# A minibinder's interface with DNA protection during starvation protein 2

The starting design was a helical minibinder of 65 residues, and it had no reliably defined position on its target, bacterial DNA protection during starvation protein 2. All structures and outcomes described here were computed, so they remain plausible predictions that no measurement has verified.

Target sequence: MTTVNKLTVVLANSYTLYLKTHNYHWNVTGPSFKSLHDLFEVQYTELATAVDDIAERIRALDAYAPGSFSEFLKLTTLNEAKAGITAEEMLEDMIDSQTALIVSLNDALSSAQDDEDEVTAGILGERLSVHEKARWMLKASK

Starting binder sequence: NRRTDRLLEAEIAIFKANVKAARGPDETINARIEFLIELGKIPISDAHERRAAQAMEEIERTYGQ

Folding the sequences together gives this model.
């Protein structure tokens, strides 16, 4: 089912972004350390609840939700976190990652709409709103 | 709603004070990020986002370093 397949990519991207954001929360340095440390925490904390919502929707559509690192790496359209980079480089990478996730959300939304799956479309619309605001906050933090 | 409007304007006022007190561009950036974090805690609409973005631009242009 095309919508389930696209939700699965969204789940993989969301977990990849969760781990990346958590990583940068640990590893950020520089004069903006405290504020970026807190911003990344806000964003990965929100993602932790989002991945549950997405995975449970996949289950409600009678499909298995993937739940291993190897499965996520095969599915994700995001790059993993980069080691040894500056706070500015982390922000750039986060913006790029939010953009890739937003692309996968729009792709899944189109499929759900084509299927007349209003429940999935509603979930994806809410995710789009959150991620567009998160990306704006990252851009405004440069 | 009126409560959200008041919360937003209170956070803008705090942001303005922090930018005025900033001792360089790094402290200005930190003030901006703290403002954005506080915005994330209130249920702002698209209109509130536009008001916030406008305030950030005006305050930083006027008082920023």
């Amino acid at each position: 089912m095309t919508t389930v397949n696209k939700l699965t990519v969204v789940l993989a991207n969301s977990y990849t972004l969760y781990l990346k954001t958590h990583n940068y929360h640990w590893n950020v340095t520089g004069p903006s350390f405290k504020s970026l440390h807190d911003l990344f925490e806000v964003q990965y904390t929100e993602l932790a609840t989002a991945v549950d919502d997405i995975a449970e929707r996949i289950r409600a559509l009678d499909a298995y939700a993937p739940g291993s690192f190897s499965e996520f790496l095969k599915l994700t359209t995001l790059n993993e976190a980069k080691a040894g980079i500056t706070a500015e480089e982390m922000l750039e990478d986060m913006i790029d990652s939010q953009t890739a996730l937003i692309v996968s959300l729009n792709d899944a939304l189109s499929s759900a709409q084509d299927d007349e799956d209003e429940v999935t479309a509603g979930i994806l619309g809410e995710r789009l709103s959150v991620h567009e605001k998160a990306r704006w906050m990252l851009k405004a933090s440069k | 709603n009126r409560r959200t409007d008041r919360l937003l304007e209170a956070e803008i006022a705090i942001f303005k004070a922090n930018v005025k007190a900033a001792r360089g561009p790094d402290e200005t950036i930190n003030a901006r990020i703290e403002f954005l974090i506080e915005l994330g805690k209130i249920p702002i609409s698209d209109a509130h986002e536009r008001r916030a973005a406008q305030a950030m631009e005006e305050i930083e242009r006027t008082y920023g370093q």

Each design added one mutation to the running best, which at first was the starting design.

## The middle of the binder's second helix

With valine in place of the binder's Ile33, the predicted hold on the target was looser than the running best's. Valine is one carbon smaller, but neither design settled into a dependable pose, so contacts could not explain the loss.

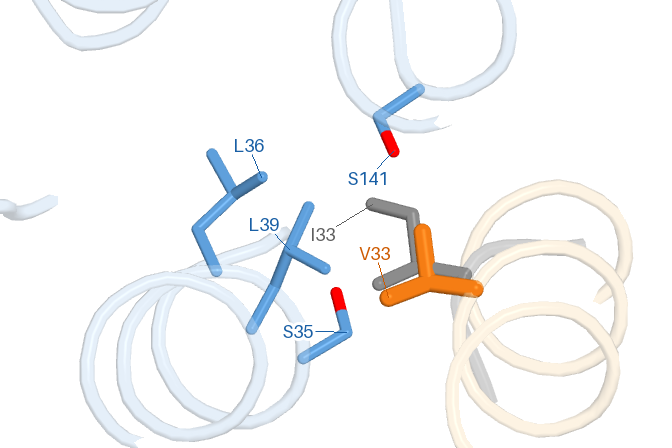
Valine in place of binder Ile33, with the old side chain gray, the new one orange, and target Ser35, Leu36, Leu39 and Ser141 blue. These views use one predicted model apiece and draw its polar contacts as dashes; some don't hold up in repeat predictions, and the text doesn't count them.

Tyrosine in place of Ile33, also built from the starting design, gave a weaker predicted binder. Its placement was again uncertain. Isoleucine stayed, having fared better than both a smaller and a larger side chain.

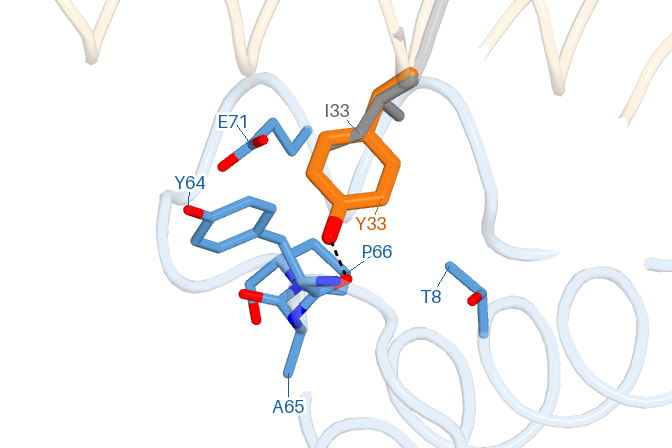
Tyrosine in place of Ile33, the old binder laid onto the new pose, with target Thr8, Tyr64, Pro66 and Glu71.

With valine in place of the binder's Ile37, the running best was far outperformed in predicted binding. The binder now took a definite pose, with Val37 against the target's helical Asp38 and Leu39. Trimming one carbon probably let the helices fit together. This design became the running best.

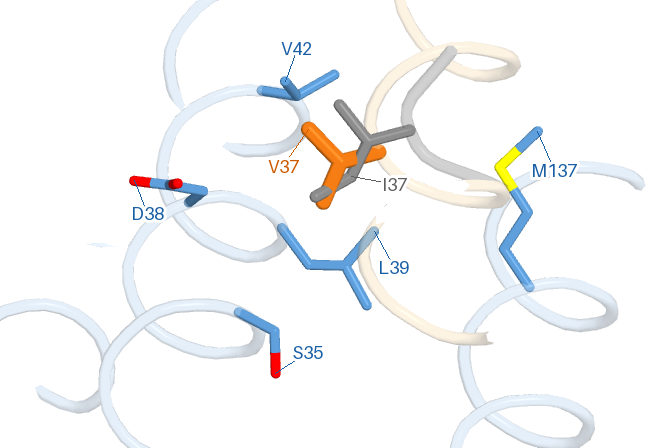
Valine in place of Ile37, with target Ser35, Asp38, Leu39, Val42 and Met137.

## The binder's loop and its flanks

Tryptophan in place of the binder's Ser45 made predicted binding much weaker. The serine, in the loop after the second helix, had only grazed target Lys133. Tryptophan found no lasting contact, and binder Asp46 lost its salt bridge to that lysine, suggesting that the bulky ring disturbed the loop.

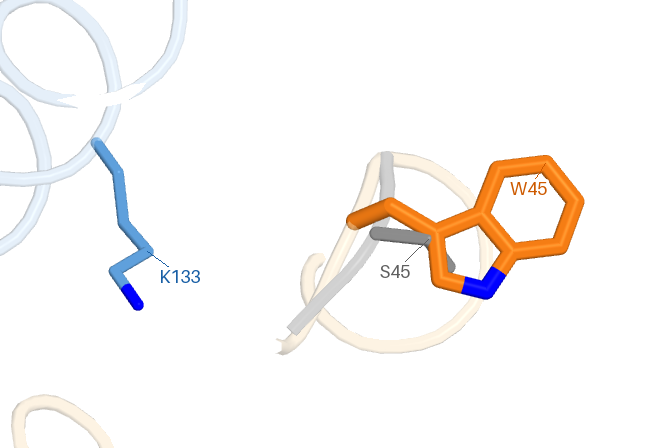
Tryptophan in place of Ser45, with target Lys133.

For valine in place of the loop's Ile44, predicted binding was sharply down. Valine still rested on target Lys133, and binder Leu39 gained contact with target Met137. However, binder Leu36 left target Ser141 and the Asp46 salt bridge broke, so the effects reached beyond the mutated residue.

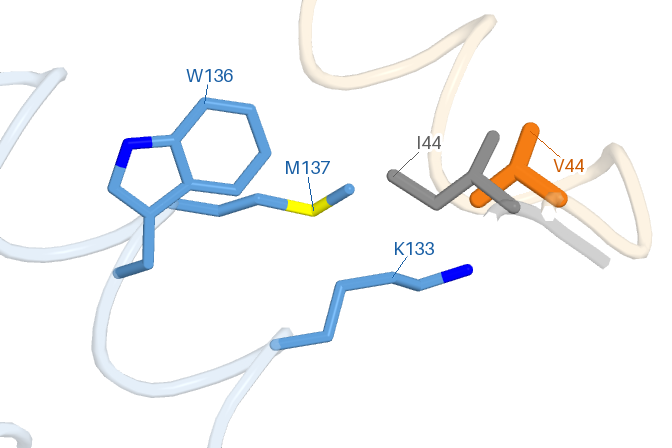
Valine in place of Ile44, with target Lys133, Trp136 and Met137.

Judged against the running best, methionine in place of Ile44 gave a far looser modelled hold. This flexible side chain only brushed target Lys133, where isoleucine had packed. Binder Glu49 moved from target Trp136 to Lys133, while the Asp46 salt bridge and binder Leu36's contact with target Ser141 again disappeared.

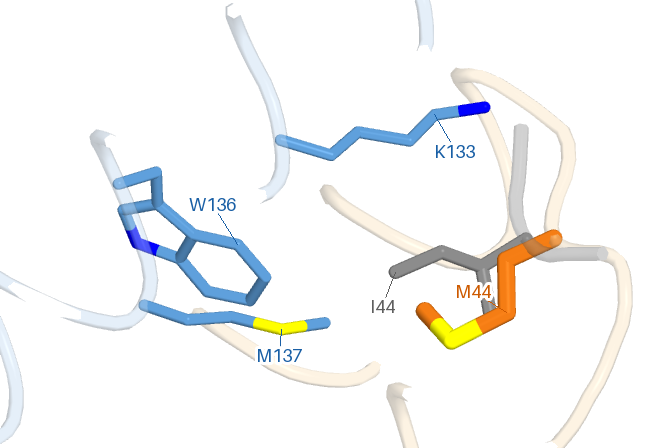
Methionine in place of Ile44, with target Lys133, Trp136 and Met137.

The design with isoleucine in place of Lys41, late in the binder's second helix, was much the weaker predicted binder. Lysine had lain against target Val42, as its long hydrocarbon stem allows. The mutated binder could not be placed reliably, leaving the cause unclear.

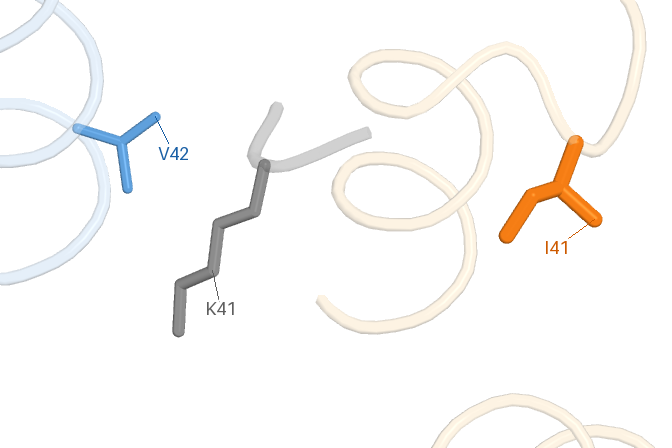
Isoleucine in place of Lys41, laid onto the earlier design's pose, with target Val42.

Leucine in place of Ile44 left the running best far ahead in predicted binding. Packing against target Lys133 gave way to a backbone hydrogen bond, and that lysine gained contact with binder Glu49 while losing its bridge to Asp46. Leucine and isoleucine are isomers, so shape probably mattered here beyond hydrophobicity.

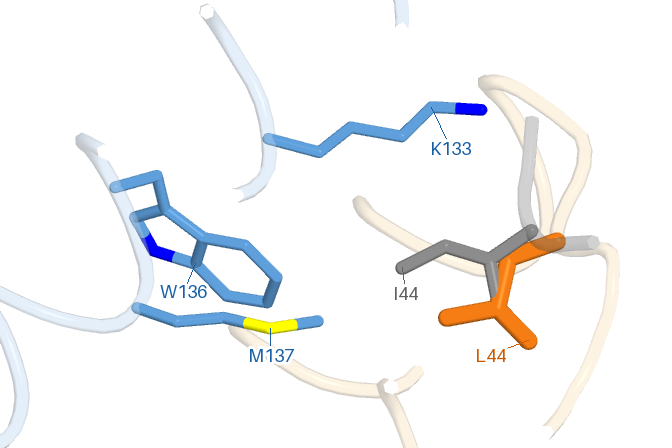
Leucine in place of Ile44, with target Lys133, Trp136 and Met137.

Isoleucine in place of Glu49, in the binder's third helix, made predicted binding stronger. Glutamate had leaned on target Trp136, whereas isoleucine met both Trp136 and Lys133, whose ring and stem plausibly suited a nonpolar partner. Binder Ile44 gained a backbone hydrogen bond to Lys133. The Asp46 salt bridge vanished here too, so its loss alone was unlikely to explain the earlier setbacks. Ile49 joined Val37 in the running best.

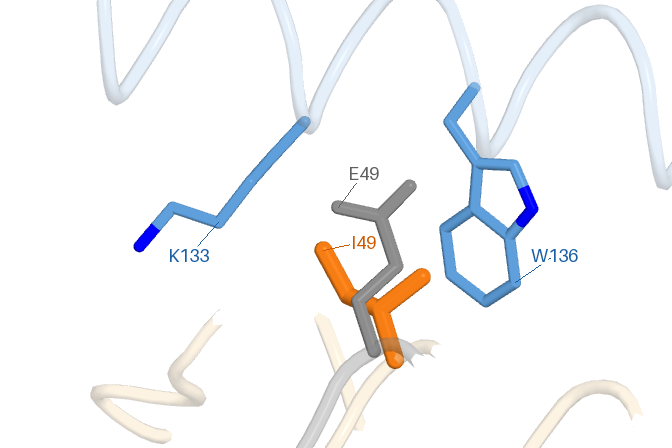
Isoleucine in place of Glu49, with target Lys133 and Trp136.

With lysine in place of Ile44, computed binding fell steeply. Lysine kept the backbone bond to target Lys133 but packed against target Met137 instead. Binder Leu39 also reached Met137, and the Asp46 bridge returned. These gains apparently could not offset binder Leu36 leaving target Met137 and Ser141, and binder Asn30 losing its packing against target Ser32.

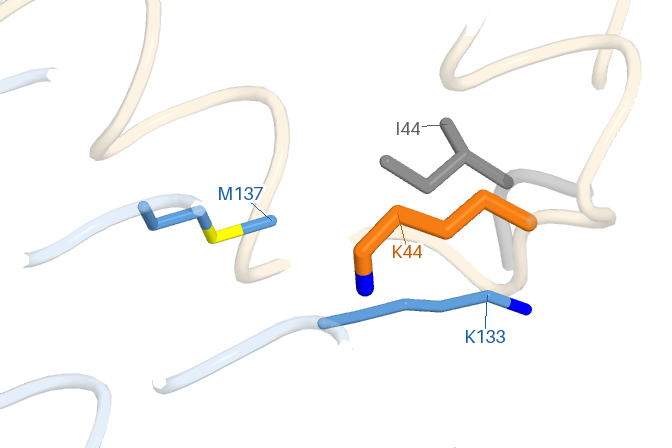
Lysine in place of Ile44, with target Lys133 and Met137.

## Along the binder's second helix

Isoleucine in place of Lys41, now tried alongside Ile49, gave a far looser predicted hold than the running best. The shorter, branched side chain scarcely reached target Val42, the binder shifted, and its Asn30 lost a hydrogen bond to target Ser35. Lysine's reach may have been what both Ile41 designs lacked.

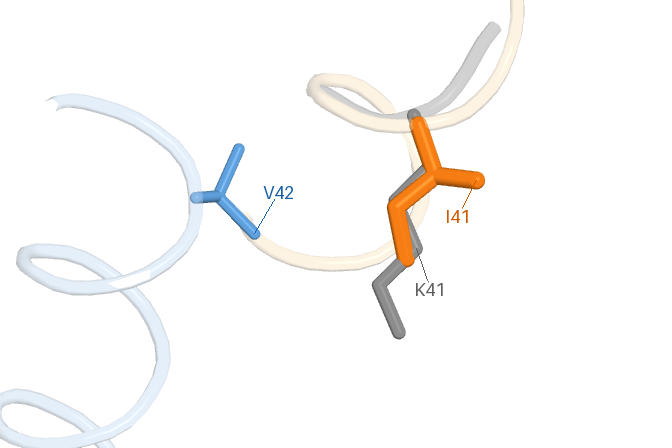
Isoleucine in place of Lys41, with target Val42.

Built from the same running best, the design with isoleucine in place of Glu34 was the weaker predicted binder. Either residue merely skimmed target Ser35, so direct contacts explained little, although binder Asn30 no longer nestled against target Ser32.

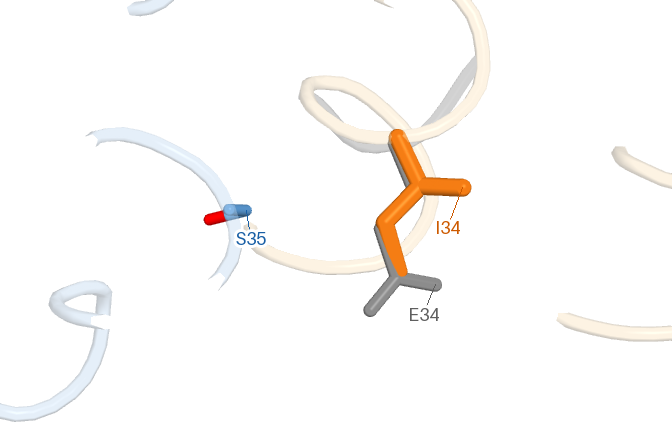
Isoleucine in place of Glu34, with target Ser35.

With tyrosine in place of the binder's Asn30, the running best remained much the better predicted binder. Asparagine had hydrogen-bonded to the target's Ser32, Ser35 and Pro31 backbone, whereas the tyrosine design had no trustworthy pose. A large ring probably could not reproduce the compact amide's network.

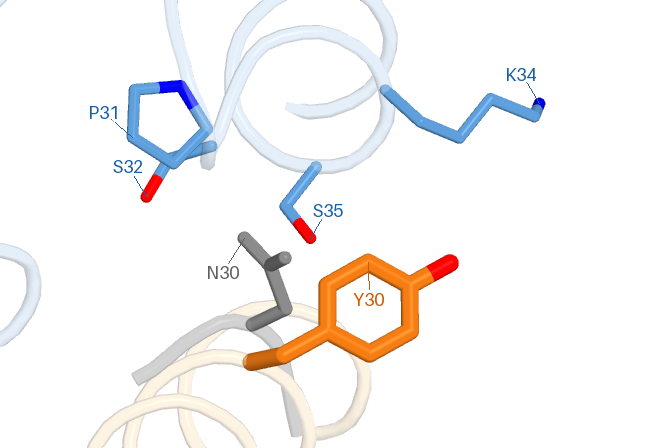
Tyrosine in place of Asn30, with target Pro31, Ser32, Lys34 and Ser35.

Tyrosine in place of the binder's Val37 made modelled binding far weaker. It kept valine's contacts with target Asp38 and Leu39 and added Val42, but binder Lys41 lost its own contact there. Since isoleucine had also fared poorly, this position seemed to have little spare room.

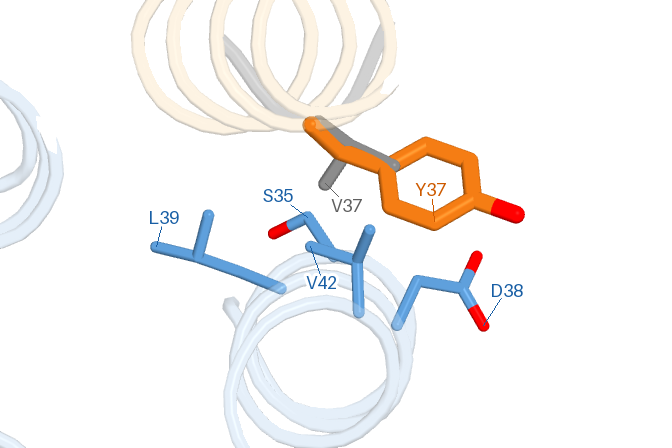
Tyrosine in place of Val37, with target Ser35, Asp38, Leu39 and Val42.

For arginine in place of the binder's Ile29, predicted binding was up. Isoleucine had made only glancing contact with target Ser32 and Ser141. Arginine hydrogen-bonded to Ser32 and the Ser141 backbone and formed a salt bridge with target Glu88. Its length and positive charge likely suited this polar patch, and the mutation was carried forward.

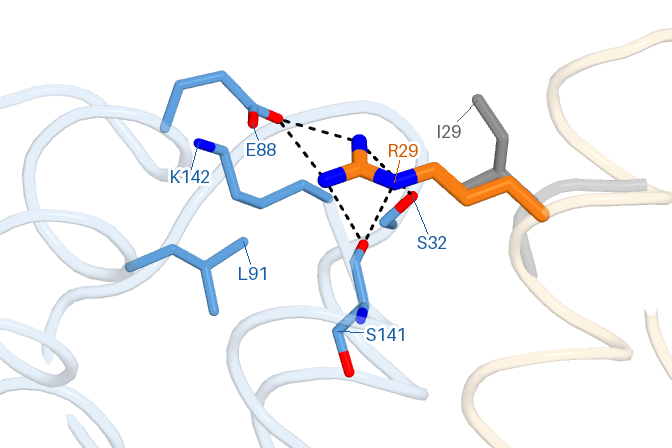
Arginine in place of Ile29, with target Ser32, Glu88, Leu91, Ser141 and Lys142.

Against that running best, proline in place of the binder's Leu39 left the predicted hold far looser. Leucine had rested on target Trp136, but with proline no clear pose emerged. Proline lacks the backbone amide hydrogen that helices rely on, so it probably distorted the second helix.

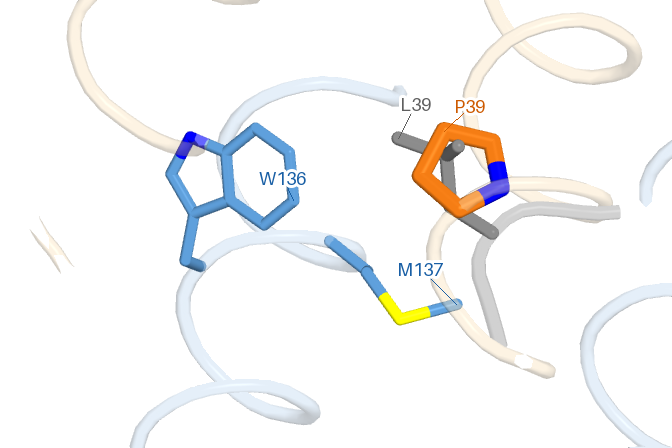
Proline in place of binder Leu39, with target Trp136 and Met137.

## The interface as a whole

The best design overall carried arginine in place of Ile29, valine in place of Ile37 and isoleucine in place of Glu49. It was predicted to bind far better than the starting design, through a confidently modelled interface.

Final binder sequence: NRRTDRLLEAEIAIFKANVKAARGPDETRNARIEFLVELGKIPISDAHIRRAAQAMEEIERTYGQ

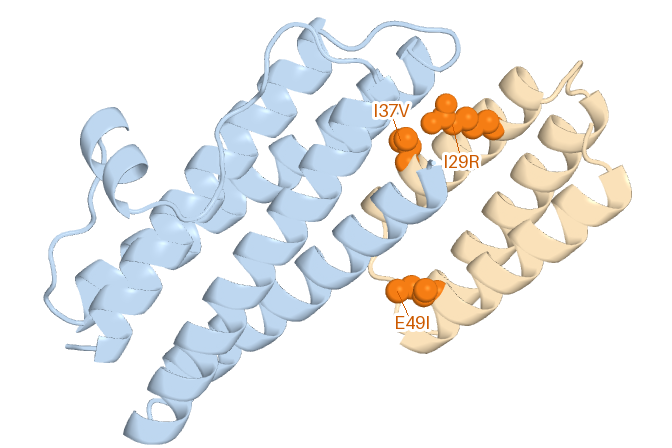
The whole final complex, with the target pale blue, the binder pale orange, and side chains that differ from the start as orange spheres.

The predictions favored a binder whose second helix carried most of the interface, with a nonpolar middle. Binder Ile33 lay against target Ser35, Leu36, Leu39 and Ser141, and the small Val37 against target Asp38 and Leu39. Binder Leu36 covered target Trp136, Met137 and Ala140, while binder Leu39, Ile49 and Met56 also gathered around that tryptophan.

Early in the helix, they favored polar side chains: a compact amide at binder position 30 for the target's Pro31, Ser32 and Ser35, and a long, positive residue at 29 for target Glu88. Binder Arg32, never varied, bonded to the backbone of target Ala140 and Lys142. At the other end, they favored lysine at 41, reaching target Val42, and isoleucine at 44, beside target Lys133.

The binder changes to avoid, by these predictions, were extra bulk at 30, 37 or 45, valine or tyrosine at 33, isoleucine at 34 or 41, proline at 39, and even close chemical relatives in place of Ile44.